An exposed β-sheet poses a problem of mixed chemistry. At this site on mannose-6-phosphate isomerase, from a candidate bacterial phylum, leucines, isoleucines and aromatic rings lie among charged side chains and polar loops. A binder must cover the greasy surface while compensating any polar group it cuts off from water.

The target sequence is: MLEVWKDAPKTQHEERPWGIFTKFSTMHSGITLKEIVVKPMQRLSLQKHLRRDELWIFLSPDMIVDTIAPNGAKETRNPAPVTEGALPRIYIPRNWWHRLTNVGDKTGHLLEISFGEFDEDDIIRLEDDFGRVKTSDKTEK

The starting binder, an 84-residue miniprotein, is: MKISVKKAKEYANEVLDEYTDEELALPLSNGSKITHKIIIREAFDTLEERAASPDEEIEVDFAAKILGNIGSKELAEKFLEKVQ

Folding the sequences together gives this model.
Amino acid sequence: MLEVWKDAPKTQHEERPWGIFTKFSTMHSGITLKEIVVKPMQRLSLQKHLRRDELWIFLSPDMIVDTIAPNGAKETRNPAPVTEGALPRIYIPRNWWHRLTNVGDKTGHLLEISFGEFDEDDIIRLEDDFGRVKTSDKTEK
Amino acid sequence: MKISVKKAKEYANEVLDEYTDEELALPLSNGSKITHKIIIREAFDTLEERAASPDEEIEVDFAAKILGNIGSKELAEKFLEKVQ
Repeated sequence: MLEVWKDAPKTQHEERPWGIFTKFSTMHSGITLKEIVVKPMQRLSLQKHLRRDELWIFLSPDMIVDTIAPNGAKETRNPAPVTEGALPRIYIPRNWWHRLTNVGDKTGHLLEISFGEFDEDDIIRLEDDFGRVKTSDKTEK
Repeated sequence: MKISVKKAKEYANEVLDEYTDEELALPLSNGSKITHKIIIREAFDTLEERAASPDEEIEVDFAAKILGNIGSKELAEKFLEKVQ
């Protein structure tokens, strides 16, 4: 058994109004792994990142993803049900607005892989059920 | 140094095939039996799906970081040995 998998990876838990995310320790910058846990009927802010892309891998059903491309094109995606052979996934390029919504009555779980410069302050929120939108970000719309 | 996404995926899968699912287990908060192996495969599958062609190239160091950061230093080192 590999030494690193004899012990659970070190983790950093952060609470948010919609749920919890857990960042796993990484050896190098540029690629980050997180678990995102979303309460029933809650959603993340409509947000974008300037310096990273994200891959969302879905571990539970009943979640939807809204995106707005830089050219303004809007899409709502409902990932396929989780199956034994493959996990549903959605790739979110940097500069794309995106929002995850748990539309189910159970806790939602997903993994996020980030590619690029990870910075918790690299976030612009356009809409937020919890009032975290900065005034300057509202006028960008 | 660069490598095609197709070759990077092939070498990554060869490295992952050396381990059992139990050896690469990642216990999650929901009790799921998701493994680092599955996560790494999904990452490379995504890179391949997004590639403009089978011959599109990525940096070898970037590919190694996927194995190293999601998995372990040992996985990254084994991947680099296959590329060399």

Every structure and every change in binding described here is a computational prediction rather than a measurement. Each round is compared with the parent sequence, the best design up to that point. Target residues are always labelled as such, and all others belong to the binder.

## Round 1: L26V and A43K

Together, L26V and A43K are predicted to diminish binding severely. In the parent, L26 in the second strand rests against target F24, and A43 in the second helix grazes target L55 and I113. The variant has no reliable pose, so its contacts cannot be read. Valine may fall short of the ring, or lysine may force a charge into a hydrophobic space, but the pair cannot be separated.

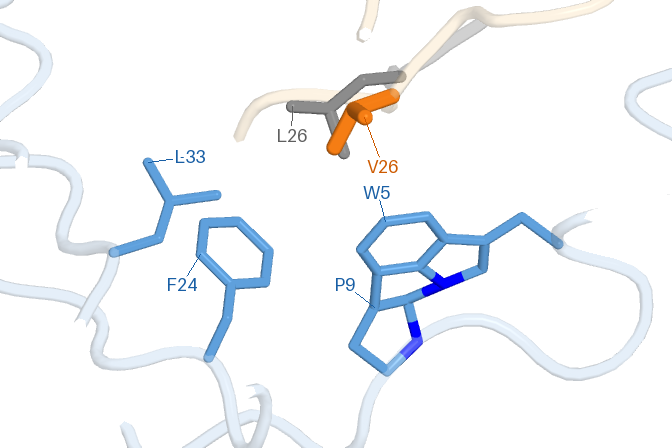
L26V near target W5, P9, F24 and L33, with the old side chain gray, the new one orange and target residues blue. The close-ups each come from a single predicted structure, whose polar contacts are dashed; the description keeps to bonds found in a majority of the models.

## Round 2: E49N

The E49N variant is expected to be a weaker binder. E49, on the second helix, forms a salt bridge with target R89, which the shorter, neutral asparagine hardly reaches. Loss of the charge pair is the likeliest cause, although the hydrogen bond from H36 to target W5 and the packing of I66 on target F115 also disappear.

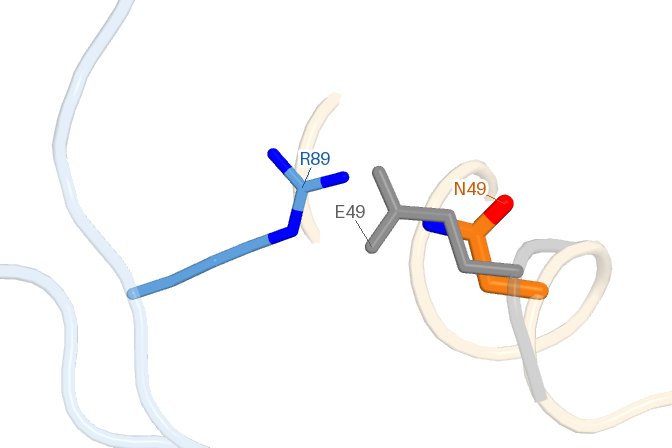
E49N beside target R89.

## Round 3: E22W

E22W is predicted to diminish binding. Neither side chain at this loop position holds a lasting contact with the target, so the cause is unclear. Elsewhere, L26 gains target L33, while L28, H36 and S72 lose contacts with target L111, W5 and V4, respectively.

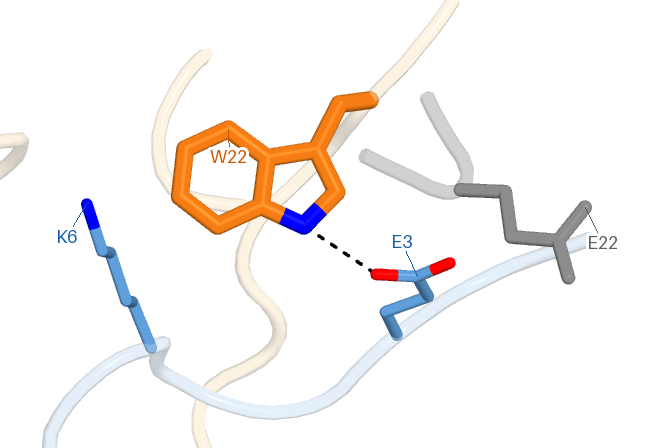
E22W near target E3 and K6, with the old binder superimposed on the new pose.

## Round 4: E42A and K73E

With E42A and K73E, the design is expected to be a stronger binder, and it becomes the parent sequence. On the second helix, E42 pairs with target R89 and hydrogen-bonds to the backbone of target L87; alanine gives up both and packs against target I57. On the fourth helix, K73 lies against target M27, whereas glutamate makes a hydrogen bond to target H28. Either new contact could contribute, and the gain comes despite contacts lost at L28, H36 and S72.

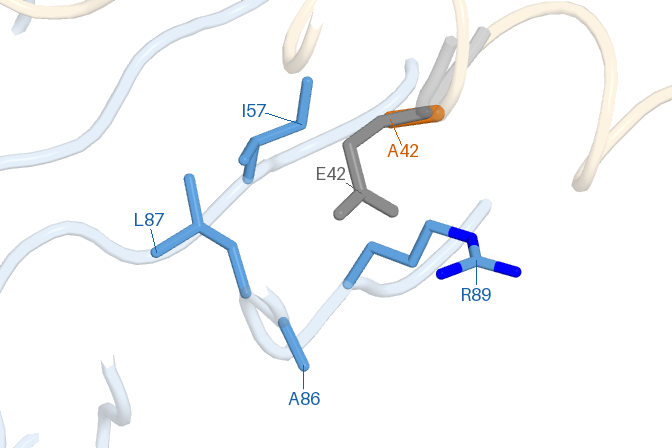
E42A among target I57, A86, L87 and R89.

## Round 5: E18K and H36R

E18K with H36R is predicted to boost binding, and both are carried forward. Position 18, in the first helix, has no persistent target contact with either charge. On the second helix, H36 only brushes target W5, and arginine brushes target W5 and P9. Firmer packing appears elsewhere, with L28 on target L111 and I70 on target I31, so the benefit may be indirect.

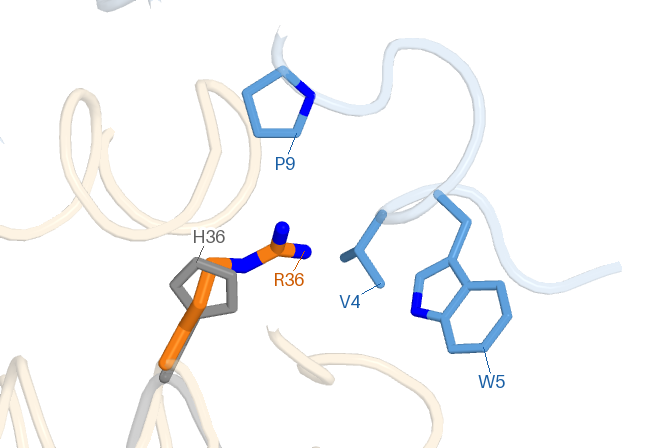
H36R near target V4, W5 and P9.

## Round 6: N69H

N69H is predicted to leave binding about the same, so the parent stays. N69, on the third helix, packs against target T26, H28 and I31 and hydrogen-bonds to the backbone of the latter two. Histidine loses those bonds and lies against target W5, S29 and I31 in a shifted pose. New packing, including I34 on target L111, may offset the losses.

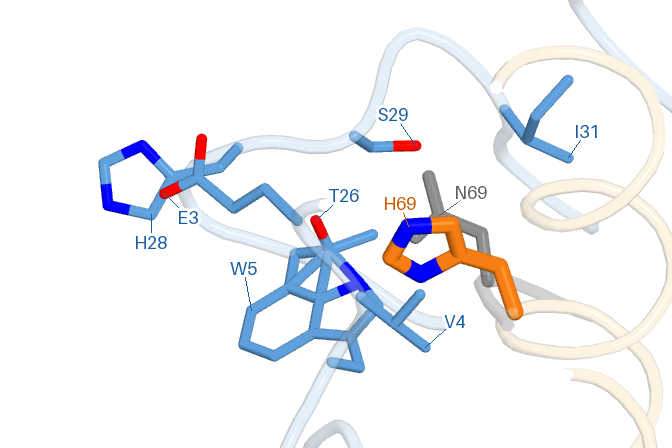
N69H amid target W5, T26, H28, S29 and I31.

## Round 7: R36N and R50Q

A weaker binder is expected from R36N with R50Q. Asparagine at 36 sits more firmly on target W5 than arginine does, and glutamine at 50, on the second helix, keeps the packing against target Y91. These contacts do not explain the decline. Removing two positive charges may matter, but neither substitution is tested alone.

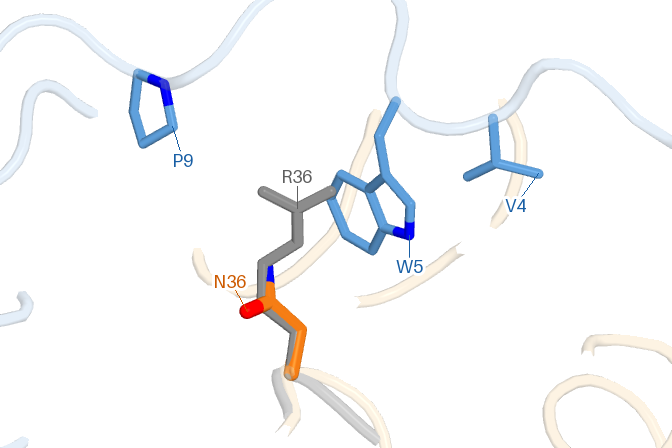
R36N near target V4, W5 and P9.

## Round 8: S29L and E73Q

Little change in binding is predicted for S29L with E73Q. The loop residue S29 hydrogen-bonds to target E35 and H109; leucine keeps only the backbone bond to target E35, and packs on that residue and target V37. Glutamine at 73 stays against target M27 but loses the bond to target H28. Added packing may balance the lost polar contacts, and the parent is retained.

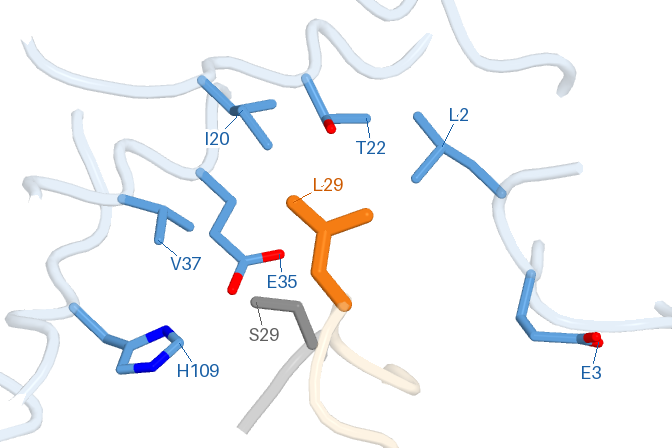
S29L with target E35, V37 and H109 among its neighbours.

## Round 9: T35S

T35S is predicted to boost binding and joins the parent sequence. Neither threonine nor serine at this third-strand position steadily touches the target. Nearby, I34 gains target L111, A42 settles on target I57, and L28 moves from target L111 to H109, which S29 and N30 release. Removing a methyl group may let the strand seat differently, an indirect effect that the contacts suggest but do not establish.

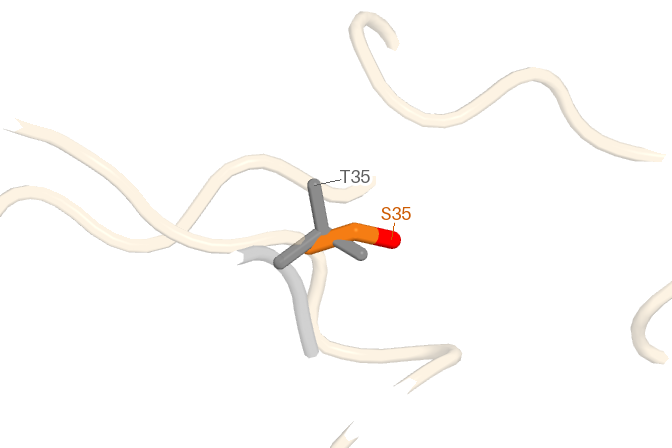
T35S, with no target residue close enough to be drawn.

## Round 10: L28N and E49S

The combination of L28N and E49S is expected to be a much weaker binder. L28, in the second strand, covers target E35 and H109, and E49 pairs with target R89; neither replacement holds any contact. S29 also loses both hydrogen bonds to target E35. Two separate anchors thus give way at once, which probably explains why the drop exceeds that for E49N.

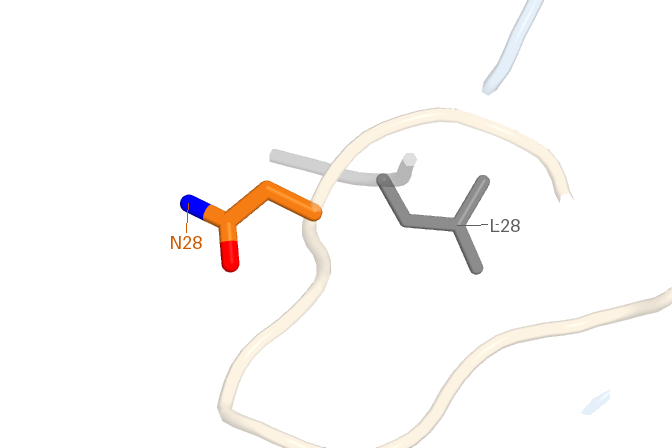
L28N, with the old binder superimposed on the new pose and no target residue within drawing range.

## Round 11: L26G and E73D

L26G with E73D is predicted to diminish binding sharply. Glycine abandons target F24, barely reaching target W5, and may also loosen the strand; L28 loses target H109. The shorter aspartate keeps target M27 but not the hydrogen bond to target H28. Since that bond is also lost in round 8 without a net penalty, suspicion falls mainly on position 26.

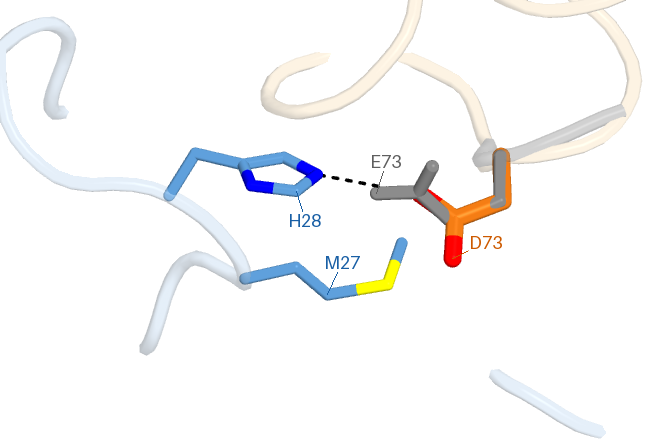
E73D beside target M27 and H28.

## Round 12: P27E and N69S

Binding is predicted to hold steady with P27E and N69S, which are not kept. Proline and glutamate alike only skim target F24 from the second strand. Serine at 69 retains packing on target T26 and I31 and the bond to the backbone of target H28, losing the bond to target I31. Part of the asparagine's network appears to suffice here.

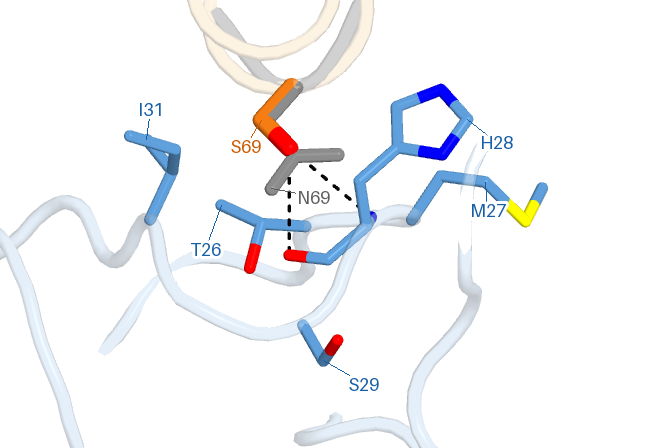
N69S beside the target segment from T26 to I31.

## Round 13: R50L

The R50L variant is expected to bind about as well as the parent, which stays in place. Leucine packs against target Y91 just as arginine does. This suggests that the contact relies on the hydrocarbon part of the side chain and does not need a positive charge.

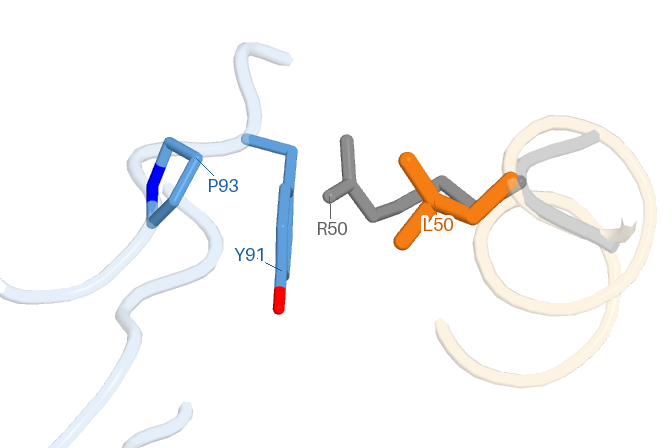
R50L next to target Y91 and P93.

## Round 14: F62Y

F62Y makes no appreciable difference to predicted binding and is set aside. Both rings, on the third helix, pack against target I31 and F115, and the tyrosine hydroxyl adds a hydrogen bond to the backbone of target G30. That bond may merely replace one to water, and the salt bridge from D45 to target R89 is also lost.

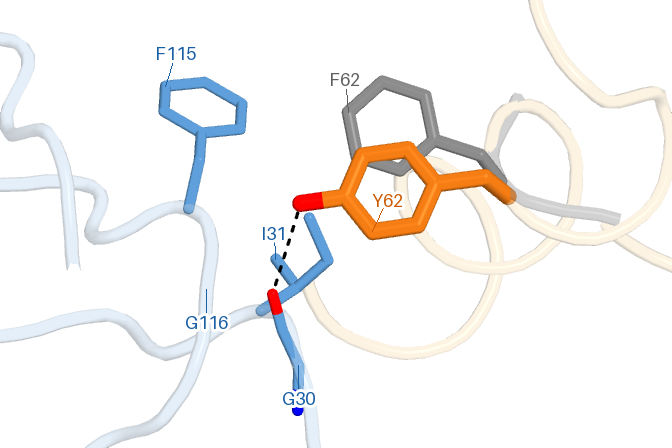
F62Y among target G30, I31, F115 and G116.

## Round 15: S29H and R50Y

S29H and R50Y together are predicted to diminish binding. Histidine keeps the backbone bond to target E35 but loses the side-chain bond, while tyrosine still packs on target Y91. L28 releases target H109, and D45 releases target R89. Leucine is tolerated at each position in other rounds, so a rigid ring may fit poorly at one of them, though the contacts do not show which.

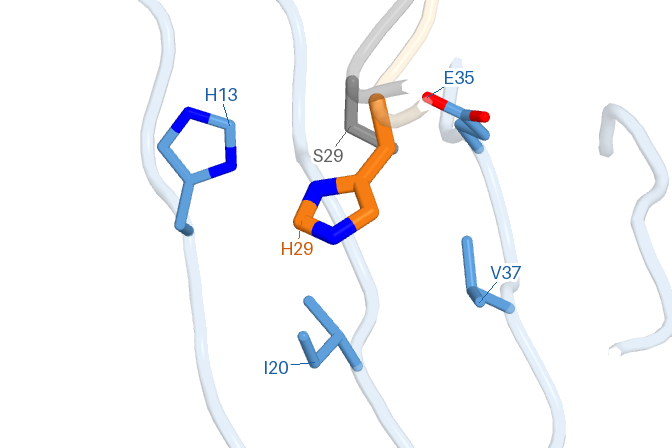
S29H near target H13, I20, E35 and V37.

## Round 16: S29A and F62M

The design carrying S29A and F62M is expected to be neither a stronger nor a weaker binder, and the parent stands. Alanine preserves the backbone bond to target E35, suggesting that the serine hydroxyl is dispensable. Methionine keeps target F115 but gives up target I31, which I70 now touches, perhaps in compensation.

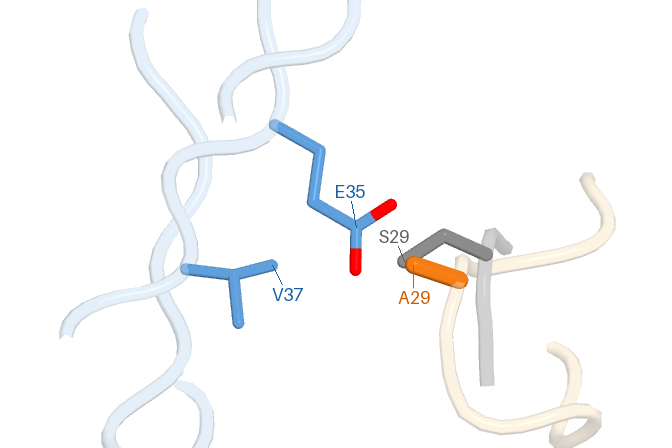
S29A beside target E35 and V37.

## Round 17: D45Y and I70V

D45Y with I70V leaves predicted binding essentially level, and neither is adopted. Tyrosine on the second helix reduces a salt bridge with target R89 to a glancing contact. On the third helix, valine only grazes target L33 and I113, where isoleucine packs on the latter. New contacts from D61, A64 and K65 to target L2 may make up the difference.

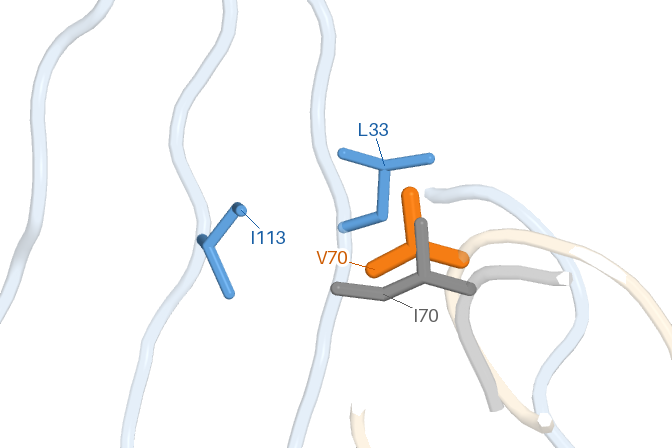
I70V near target L33 and I113.

## Round 18: A42E

Restoring glutamate with A42E is predicted to have little effect on binding, so alanine stays. E42 keeps the contact with target I57, packs on target L87 and R89, and regains its backbone bond to the former and salt bridge to the latter. D45 meanwhile loses its bridge, as though the two acids compete for one arginine. This hints that K73E contributes to the gain in round 4, although the surrounding sequence now differs.

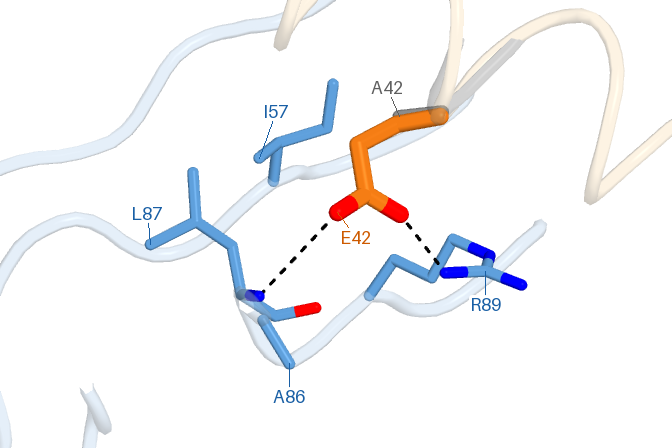
A42E among target I57, A86, L87 and R89.

## What the site asks of a binder

The best design comes from round 9. It carries E18K, T35S, H36R, E42A and K73E, and is expected to be a far stronger binder than the starting design, with a confidently modelled interface.

Its sequence is: MKISVKKAKEYANEVLDKYTDEELALPLSNGSKISRKIIIRAAFDTLEERAASPDEEIEVDFAAKILGNIGSEELAEKFLEKVQ

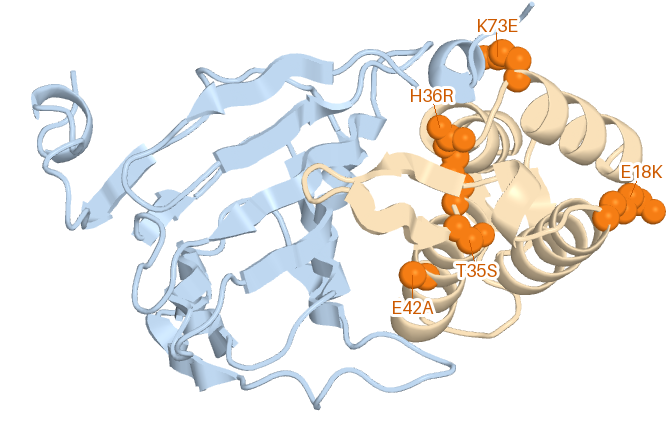
The final complex, with the target pale blue, the binder pale orange and side chains that differ from the start as orange spheres.

The predictions favor leucines at 26 and 28, against target F24 and target E35 and H109, and a backbone hydrogen bond from position 29 to target E35. Aliphatic side chains at 34, 38, 39, 66 and 70 cover target L33, L87, L111, I113, I31 and F115, though most are never varied. At target R89, the predictions favor glutamate at 49, accompanied by a hydrogen bond from T46; acids at 42 and 45 appear more negotiable.

Position 50 accepts arginine or leucine against target Y91, and position 62 an aromatic ring or methionine against target F115. N69 and E73 supply hydrogen bonds around target H28, with some latitude. Serine is preferred to threonine at 35, away from direct contact.

The changes to avoid are neutralizing E49, placing tryptophan at 22, and, on the evidence of paired substitutions only, shrinking L26, making L28 polar, putting lysine at 43, or combining R36N with R50Q or S29H with R50Y. An extra hydrogen bond or salt bridge does not by itself improve predicted binding here, apparently because a gain in one place is often paid for in another.